The target was a Trm112 family protein from the TACK group.

Target sequence: MRYRLMDVLACPICKSFPLDLHVIREERREAKKVEGIKCELYCGFKRGYISELRDMDCSSCFGIEIEEAVIVCSKCGRWYPVLEGIPRMLPDELRSRKEDEDFISNFRDVLPREVLERGPVGKS

Starting minibinder: PEEILKLFEKLPPDDALDVFAAYVSAHPGMSDSALRRMIAKLRRLFPEYYGKKKFKRSKRYAKKVKKKYKKYVKKLKQ

A model of the two together, with the target as the first chain:
Amino acid sequence: MRYRLMDVLACPICKSFPLDLHVIREERREAKKVEGIKCELYCGFKRGYISELRDMDCSSCFGIEIEEAVIVCSKCGRWYPVLEGIPRMLPDELRSRKEDEDFISNFRDVLPREVLERGPVGKS
Amino acid sequence: PEEILKLFEKLPPDDALDVFAAYVSAHPGMSDSALRRMIAKLRRLFPEYYGKKKFKRSKRYAKKVKKKYKKYVKKLKQ
Repeated sequence: MRYRLMDVLACPICKSFPLDLHVIREERREAKKVEGIKCELYCGFKRGYISELRDMDCSSCFGIEIEEAVIVCSKCGRWYPVLEGIPRMLPDELRSRKEDEDFISNFRDVLPREVLERGPVGKS
Repeated sequence: PEEILKLFEKLPPDDALDVFAAYVSAHPGMSDSALRRMIAKLRRLFPEYYGKKKFKRSKRYAKKVKKKYKKYVKKLKQ
């Protein structure tokens, strides 16, 4: 997953946009030229709306692959794991409590306080 | 659905695959035919990626989501 995905992600339950990204592990890749393709509304790398940002340098952003992270909806408090570079944006009825507990356990030392306080999103 | 297919045309392969995985996760009730259309579109747009690791991961995850949904719906009928 790259930072620019935050320009298109909304909470699957409450539809809030933008979502908060907390990176756990990222890897630098060779930057591929993506000139002419820019974020439209929100920059996940600078954590701000495009209309409010000056002098954006997207070259560093394009060279980063996010392998593990957590995406947090500030409106409803739900969180969504990024694992193996895939954002797992599952609605409540498909969330597993066991899988959510495993994610929290694996990353407890690096997860944001709001995720630890919220706990597992899945109920069974 | 037609809007997501158009979005794939504007994105690099890696970003399009991420959007695909996120969309399927958020819409697990989408039809099997709609899922096949998305996979076929991505394959057509990015033929050099079809056998690549990320394409395989994203497709496998999307199918796993659909399987989870079918199992969930089956439980509701009990």

None of these binders was made or tested; all structures and binding effects are predictions.

## Trial 1: D18F+A26F

D18F+A26F made predicted binding far weaker than in the starting design. The binder's Asp18 had rested against target Met1 and Leu5, while its Ala26 only grazed target Pro12 and Met89. Hydrophobic neighbours might seem to suit phenylalanine, but the variant could not be placed reliably on the target. One or both rings may have been too bulky for this face of the binder's helix 2. The starting design was kept.

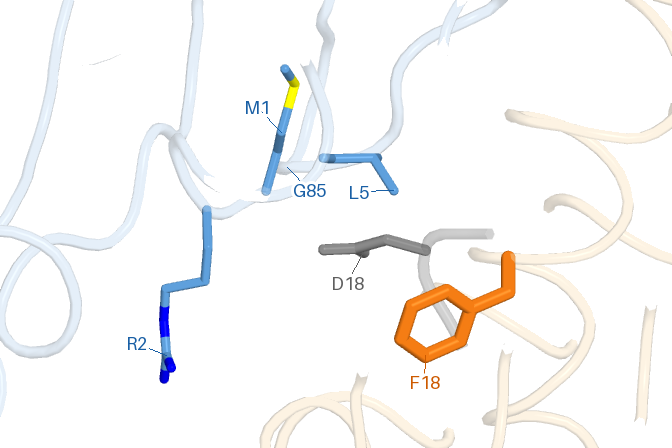
D18F near target Met1, Arg2 and Leu5, with the old side chain gray, the new one orange and target residues blue. In every panel, a dashed line is a polar contact in that particular model; the description keeps to bonds found in a majority of the models.

## Trial 2: D18E+K68M

Here D18E+K68M was examined, and modelled binding was greatly diminished. Glutamate kept the charge at binder position 18 but lengthened the side chain. In helix 4, methionine removed the charge behind Lys68's salt bridge to target Glu99. With no dependable complex to inspect, either mutation could have been responsible, and both were dropped.

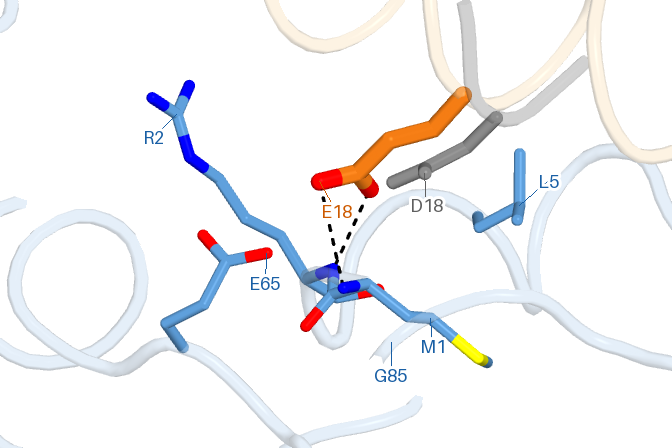
D18E with target Met1, Arg2, Leu5 and Glu65.

## Trial 3: Y72L+L76K

Y72L+L76K gave what was predicted to be a worse binder, and was set aside. Leu72 in helix 4 still met target Glu93 and Leu94, as Tyr72 had, and position 76 made no lasting contact in either form. A broad ring may have covered that patch better, although the unchanged partners did not explain the loss.

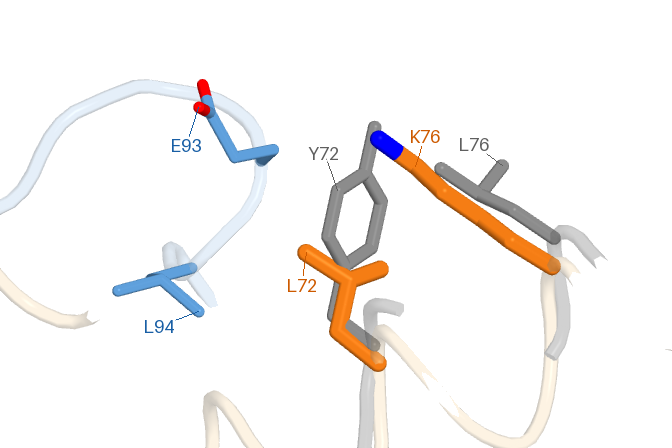
Y72L+L76K with target Glu93 and Leu94.

## Trial 4: R57L+Y61W+K68S

Relative to the best design so far, R57L+Y61W+K68S seemed to strongly disfavor complex formation, and no credible binding arrangement was predicted. The binder's Arg57 had only brushed the target, but its Tyr61 had lain against target Ile86 and Arg88, where tryptophan may have been too large. Serine at 68 also gave up the salt bridge to target Glu99. The starting design remained in place.

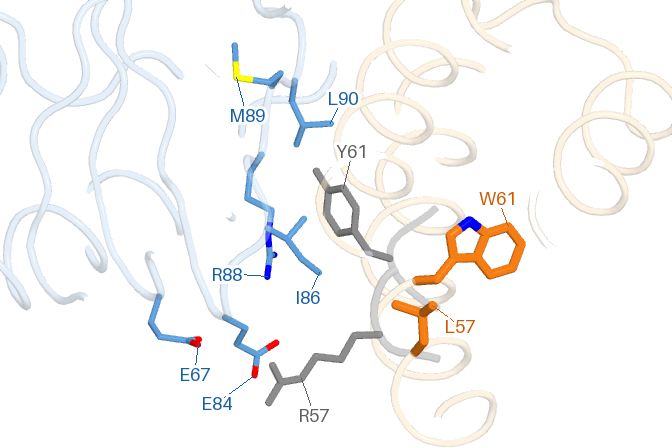
R57L+Y61W overlaid on the earlier pose, with target Glu84, Ile86 and Arg88.

## Trial 5: P12L+H27N

When the binder underwent P12L+H27N, its complex was expected to form more readily. The binder's loop residue Pro12 had touched target Ile37; leucine kept that contact and also reached Phe62, plausibly burying more of this hydrophobic patch. Position 27, in another loop, had no stable partner before or after.

Elsewhere, binder Arg57 settled against target Glu84 and Ile86 and hydrogen-bonded to the Glu84 backbone, while binder Asp15 lost its packing against target Arg4. Leucine offered the more visible explanation, but the mutations were never separated. Together they became the best design so far.

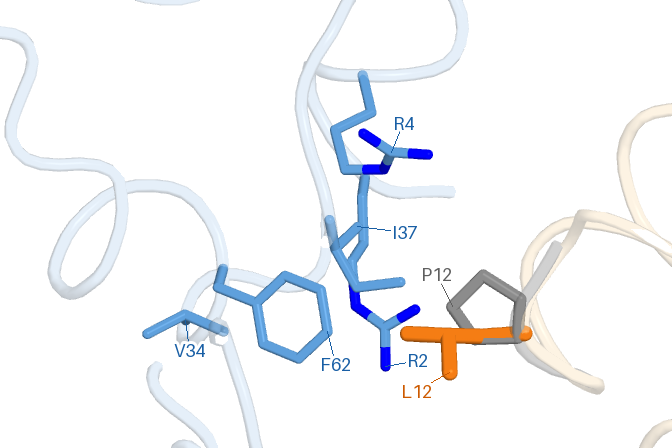
P12L with target Val34, Ile37 and Phe62.

## Trial 6: L11H+D14L+D18L

L11H+D14L+D18L made computed binding much weaker, leaving no trustworthy pose, and was discarded. The binder's Leu11 had no regular partner, but its Asp14 had formed a salt bridge with target Arg2. Leucine at 18 removed a negative charge near target Glu65, which might have relieved repulsion. Any such benefit was apparently outweighed, perhaps by the loss of two acids facing the target's basic N-terminal segment.

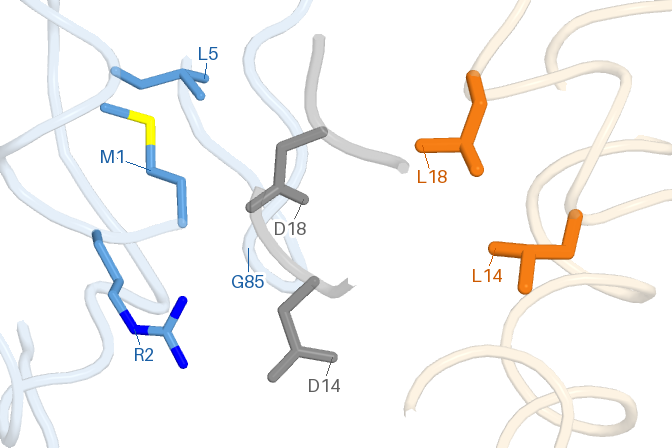
D14L+D18L overlaid on the earlier pose, with target Met1, Arg2 and Leu5.

## Trial 7: D18E+A22K+K68Q

This trial examined D18E+A22K+K68Q, which sharply diminished predicted binding and left the binder's placement uncertain. Its Ala22 had lightly touched target Leu9, Pro87 and Met89, a nonpolar setting probably ill suited to lysine. Its Lys68 had both hydrogen-bonded to the backbone of target Leu94 and paired with Glu99; glutamine can donate a hydrogen bond but cannot supply the charge. The longer acid at 18 was another suspect. None was kept.

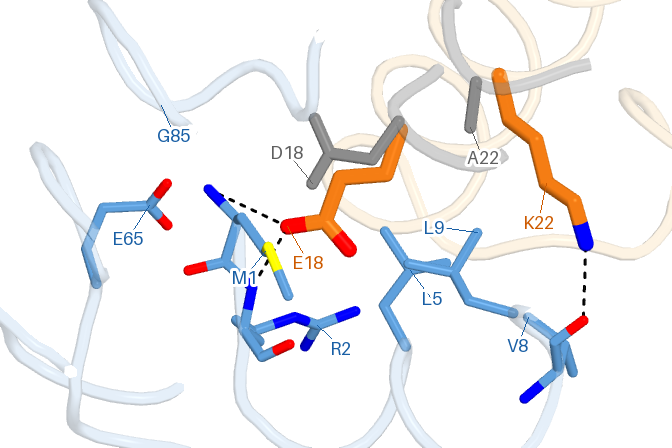
D18E+A22K with target Met1, Leu5, Val8 and Leu9.

## Trial 8: S25L+K68Y

S25L+K68Y was modelled as a far worse binder, without a reliable bound structure, and was rejected. The binder's small Ser25 had sat against target Met89, where leucine may have lacked room. Tyrosine at 68 could not replace the ionic pairing with target Glu99, so crowding and lost charge were both plausible causes.

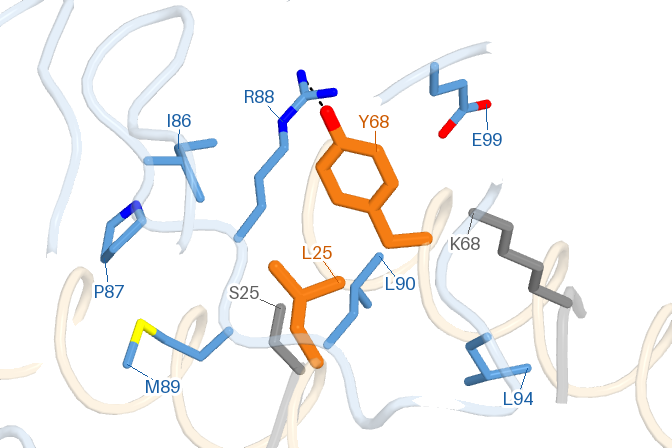
S25L+K68Y with target Met89, Leu90, Leu94 and Glu99.

## Trial 9: S25F+K54H+V65M

Compared with the best design so far, S25F+K54H+V65M appeared to heavily disfavor the modelled complex. No convincing pose emerged, so only the old contacts offered clues. The mutations enlarged binder side chains lying against target Met89 and Leu90, and exchanged Lys54, the salt-bridge partner of target Glu65, for a mostly neutral histidine. Any of these could have hurt, and none was carried forward.

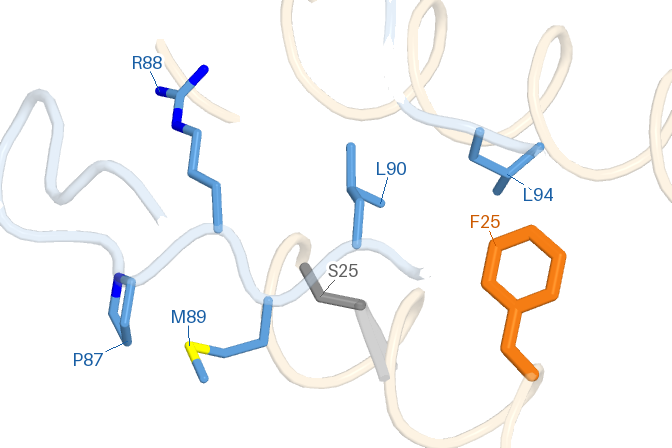
S25F overlaid on the earlier pose, with target Pro87, Met89 and Leu90.

## Trial 10: D18H+Y61T

With D18H+Y61T, the complex was predicted to form far less readily, and its geometry was unresolved. Histidine put a ring in place of the binder's small acid beside target Met1 and Leu5. Threonine was probably too short to cover target Ile86 and Arg88 as Tyr61 had, and its branching generally suits helices poorly. The trial 5 design stayed ahead.

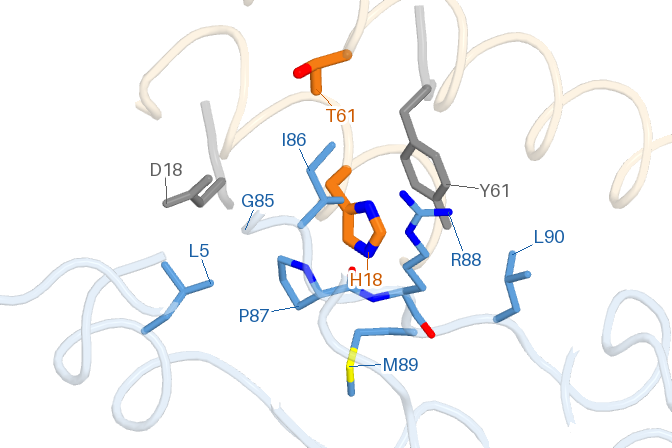
D18H+Y61T overlaid on the earlier pose, with target Leu5, Ile86 and Arg88.

## Trial 11: A26M+S58Y

A26M+S58Y made predicted binding stronger. The binder's Ala26 had formed a backbone-to-backbone hydrogen bond with target Met89; Met26 laid a flexible hydrophobic side chain against target Pro12 and Met89. In helix 4, Ser58 had lacked a steady partner, whereas Tyr58 reached target Ile86 and hydrogen-bonded to the Gly85 backbone.

The binder's acids also readjusted. Asp14 and Asp15 gained packing against target Arg2 and Arg4 respectively, and Asp18 bonded to the Arg2 backbone and no longer sat close to target Glu65. A salt bridge from Asp15 to Arg2 was lost, as was binder Pro28's contact with target Pro91. Both new side chains plausibly filled unused space, and the pair was carried forward.

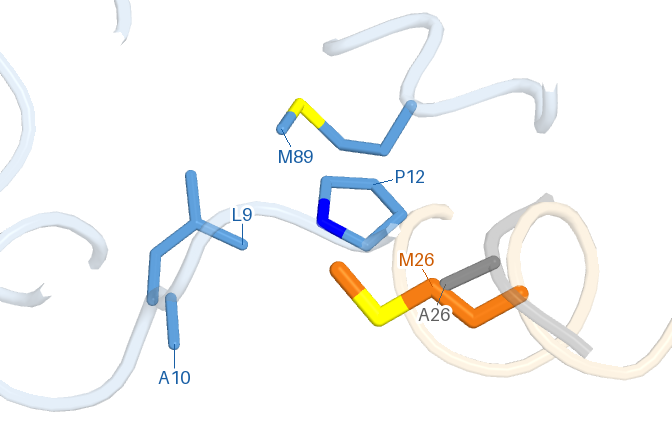
A26M with target Leu9, Ala10, Pro12 and Met89.

## Trial 12: L12M+M26L+R57Y

Next, L12M+M26L+R57Y was examined, and computed binding fell steeply. Binder Met12 kept leucine's contact with target Phe62, but Leu26 held only target Pro12 and lost Met89. Tyr57 merely skimmed target Ile86, giving up arginine's hydrogen bond to the Glu84 backbone. These losses probably outweighed a new salt bridge between binder Asp14 and target Lys32. The variant was dropped.

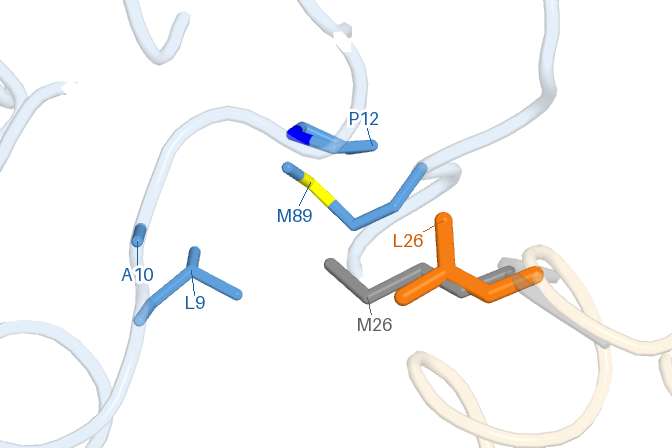
M26L with target Leu9, Ala10, Pro12 and Met89.

## Trial 13: D15L+Y72F

D15L+Y72F yielded a worse binder in the prediction and was not retained. The binder's Leu15 touched target Arg4 and Leu5 but could not preserve aspartate's salt bridge to Arg4. Phe72 kept tyrosine's partners, target Glu93 and Leu94. Trading a charge pair for nonpolar contact seemed the likelier cost, though the missing tyrosine hydroxyl could also have mattered.

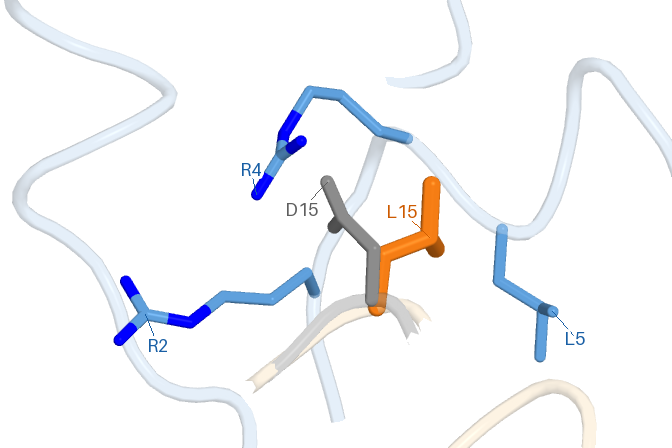
D15L with target Arg2, Arg4 and Leu5.

## Trial 14: D18K+A22Q

Against the best design so far, D18K+A22Q was predicted to strongly disfavor complex formation. Binder Lys18 still lay against target Met1 and Leu5, but lost the hydrogen bond to the Arg2 backbone and brought positive charge to an already basic segment. Gln22 made fuller contact with target Leu9 and Met89 than alanine had. However, binder Asp15, Ala21 and Ser25 lost their packing with target Arg4, Pro87 and Leu90 respectively, suggesting that helix 2 sat less snugly. Both mutations were discarded.

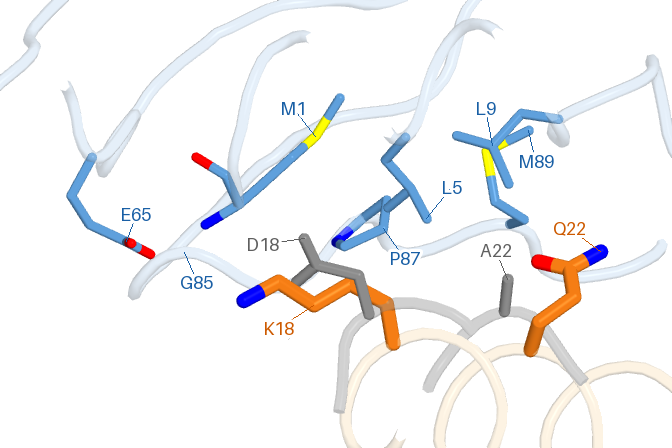
D18K+A22Q with target Met1, Leu5, Leu9 and Met89.

## Trial 15: S25I+K54H+R57K

After S25I+K54H+R57K, the complex was expected to form much less readily. The binder's Ser25 had nestled against target Met89 and Leu90 and hydrogen-bonded to the Met89 backbone; isoleucine, larger and without a hydroxyl, made no lasting contact. His54 lost the salt bridge to target Glu65, although Lys57 preserved the bond to the target's Glu84 backbone and touched Ile86.

The binder also shifted, separating its Leu12 from target Phe62 and its Asp18 from target Met1. Local changes thus seemed able to loosen distant contacts. The trial 11 design was kept.

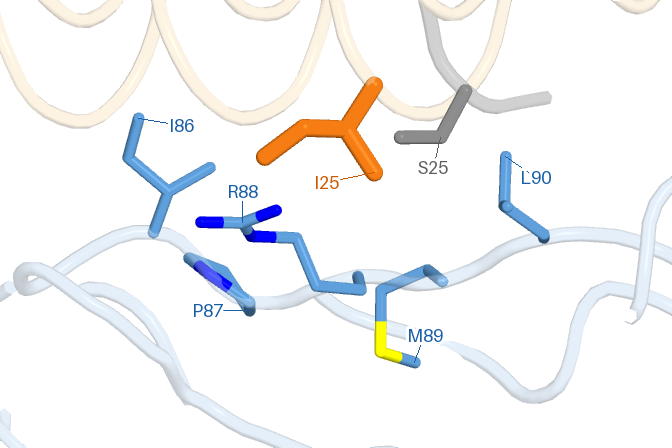
S25I with target Pro87, Met89 and Leu90.

## Trial 16: P1M+Y49H+A62G

P1M+Y49H+A62G made modelled binding stronger and became the best design so far. Binder positions 1 and 49 lay in loops and position 62 in helix 4, and none consistently touched the target before or after. The contacts did not explain this gain.

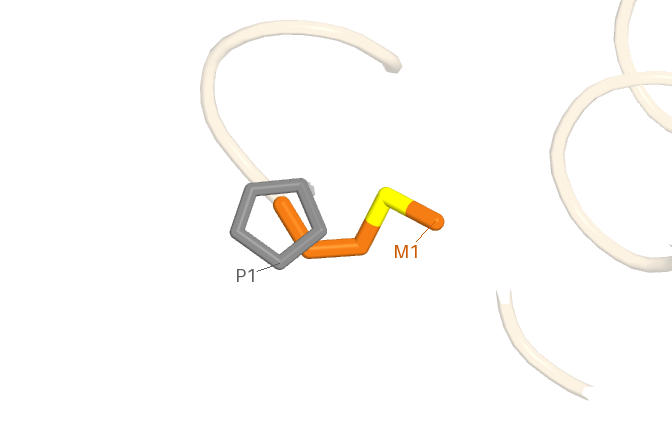
P1M, with no target residue near enough to be drawn.

## Trial 17: D18Q+Y58R

Here D18Q+Y58R was examined. Predicted binding was greatly diminished, with no well-defined complex, and the pair was rejected. The binder's Asp18 had hydrogen-bonded to the backbone of target Arg2, while its Tyr58 had bonded to the backbones of target Met1 and Gly85 and leaned on Ile86. A longer, neutral glutamine and a flexible, positive arginine may have been unable to reproduce that network.

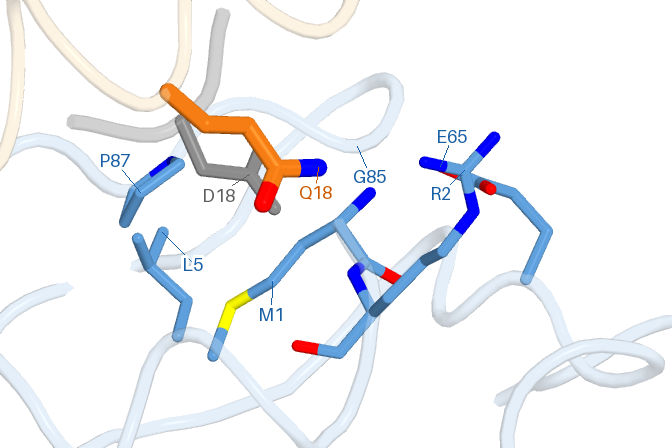
D18Q with target Met1, Arg2, Leu5 and Gly85.

## The best design

The trial 16 design was the best overall and was predicted to bind far better than the start. It carried P1M+P12L+A26M+H27N+Y49H+S58Y+A62G.

Final sequence: MEEILKLFEKLLPDDALDVFAAYVSMNPGMSDSALRRMIAKLRRLFPEHYGKKKFKRYKRYGKKVKKKYKKYVKKLKQ

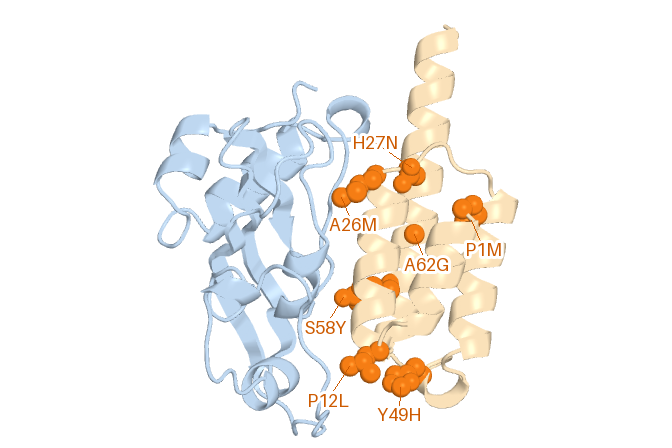
The final complex, with the target pale blue, the binder pale orange and side chains that differ from the start as orange spheres.

## What the predictions favored

On the binder's helix 2, the predictions favored acids facing the target's N-terminal segment: Asp14 paired with target Arg2, Asp15 paired with Arg4, and Asp18 bonded to the Arg2 backbone. Further along, they favored small residues at 22 and 25, with Ser25 bonding to the backbone of target Met89.

Larger, mainly hydrophobic side chains accompanied gains where they reached additional surface. In the final complex, binder Leu12 met target Val34, Ile37 and Phe62, Met26 covered target Pro12 and Met89, and Tyr58 combined contact with target Ile86 and hydrogen bonds to the target's backbone.

Along helix 4, the favored design had Tyr61, Val65 and Tyr72 lying against the target stretch from Ile86 to Leu94. Positive side chains supplied polar anchors, with Lys54 and Lys68 pairing with target Glu65 and Glu99, and Arg57 bonding to the backbone of target Glu84.

Because every trial combined mutations, these preferences remain inferences. Within that limit, the predictions argued against replacing Asp18, even with glutamate, enlarging Ala22 or Ser25, exchanging Met26, Arg57 or the interface tyrosines, and giving up a salt bridge for extra hydrophobic bulk.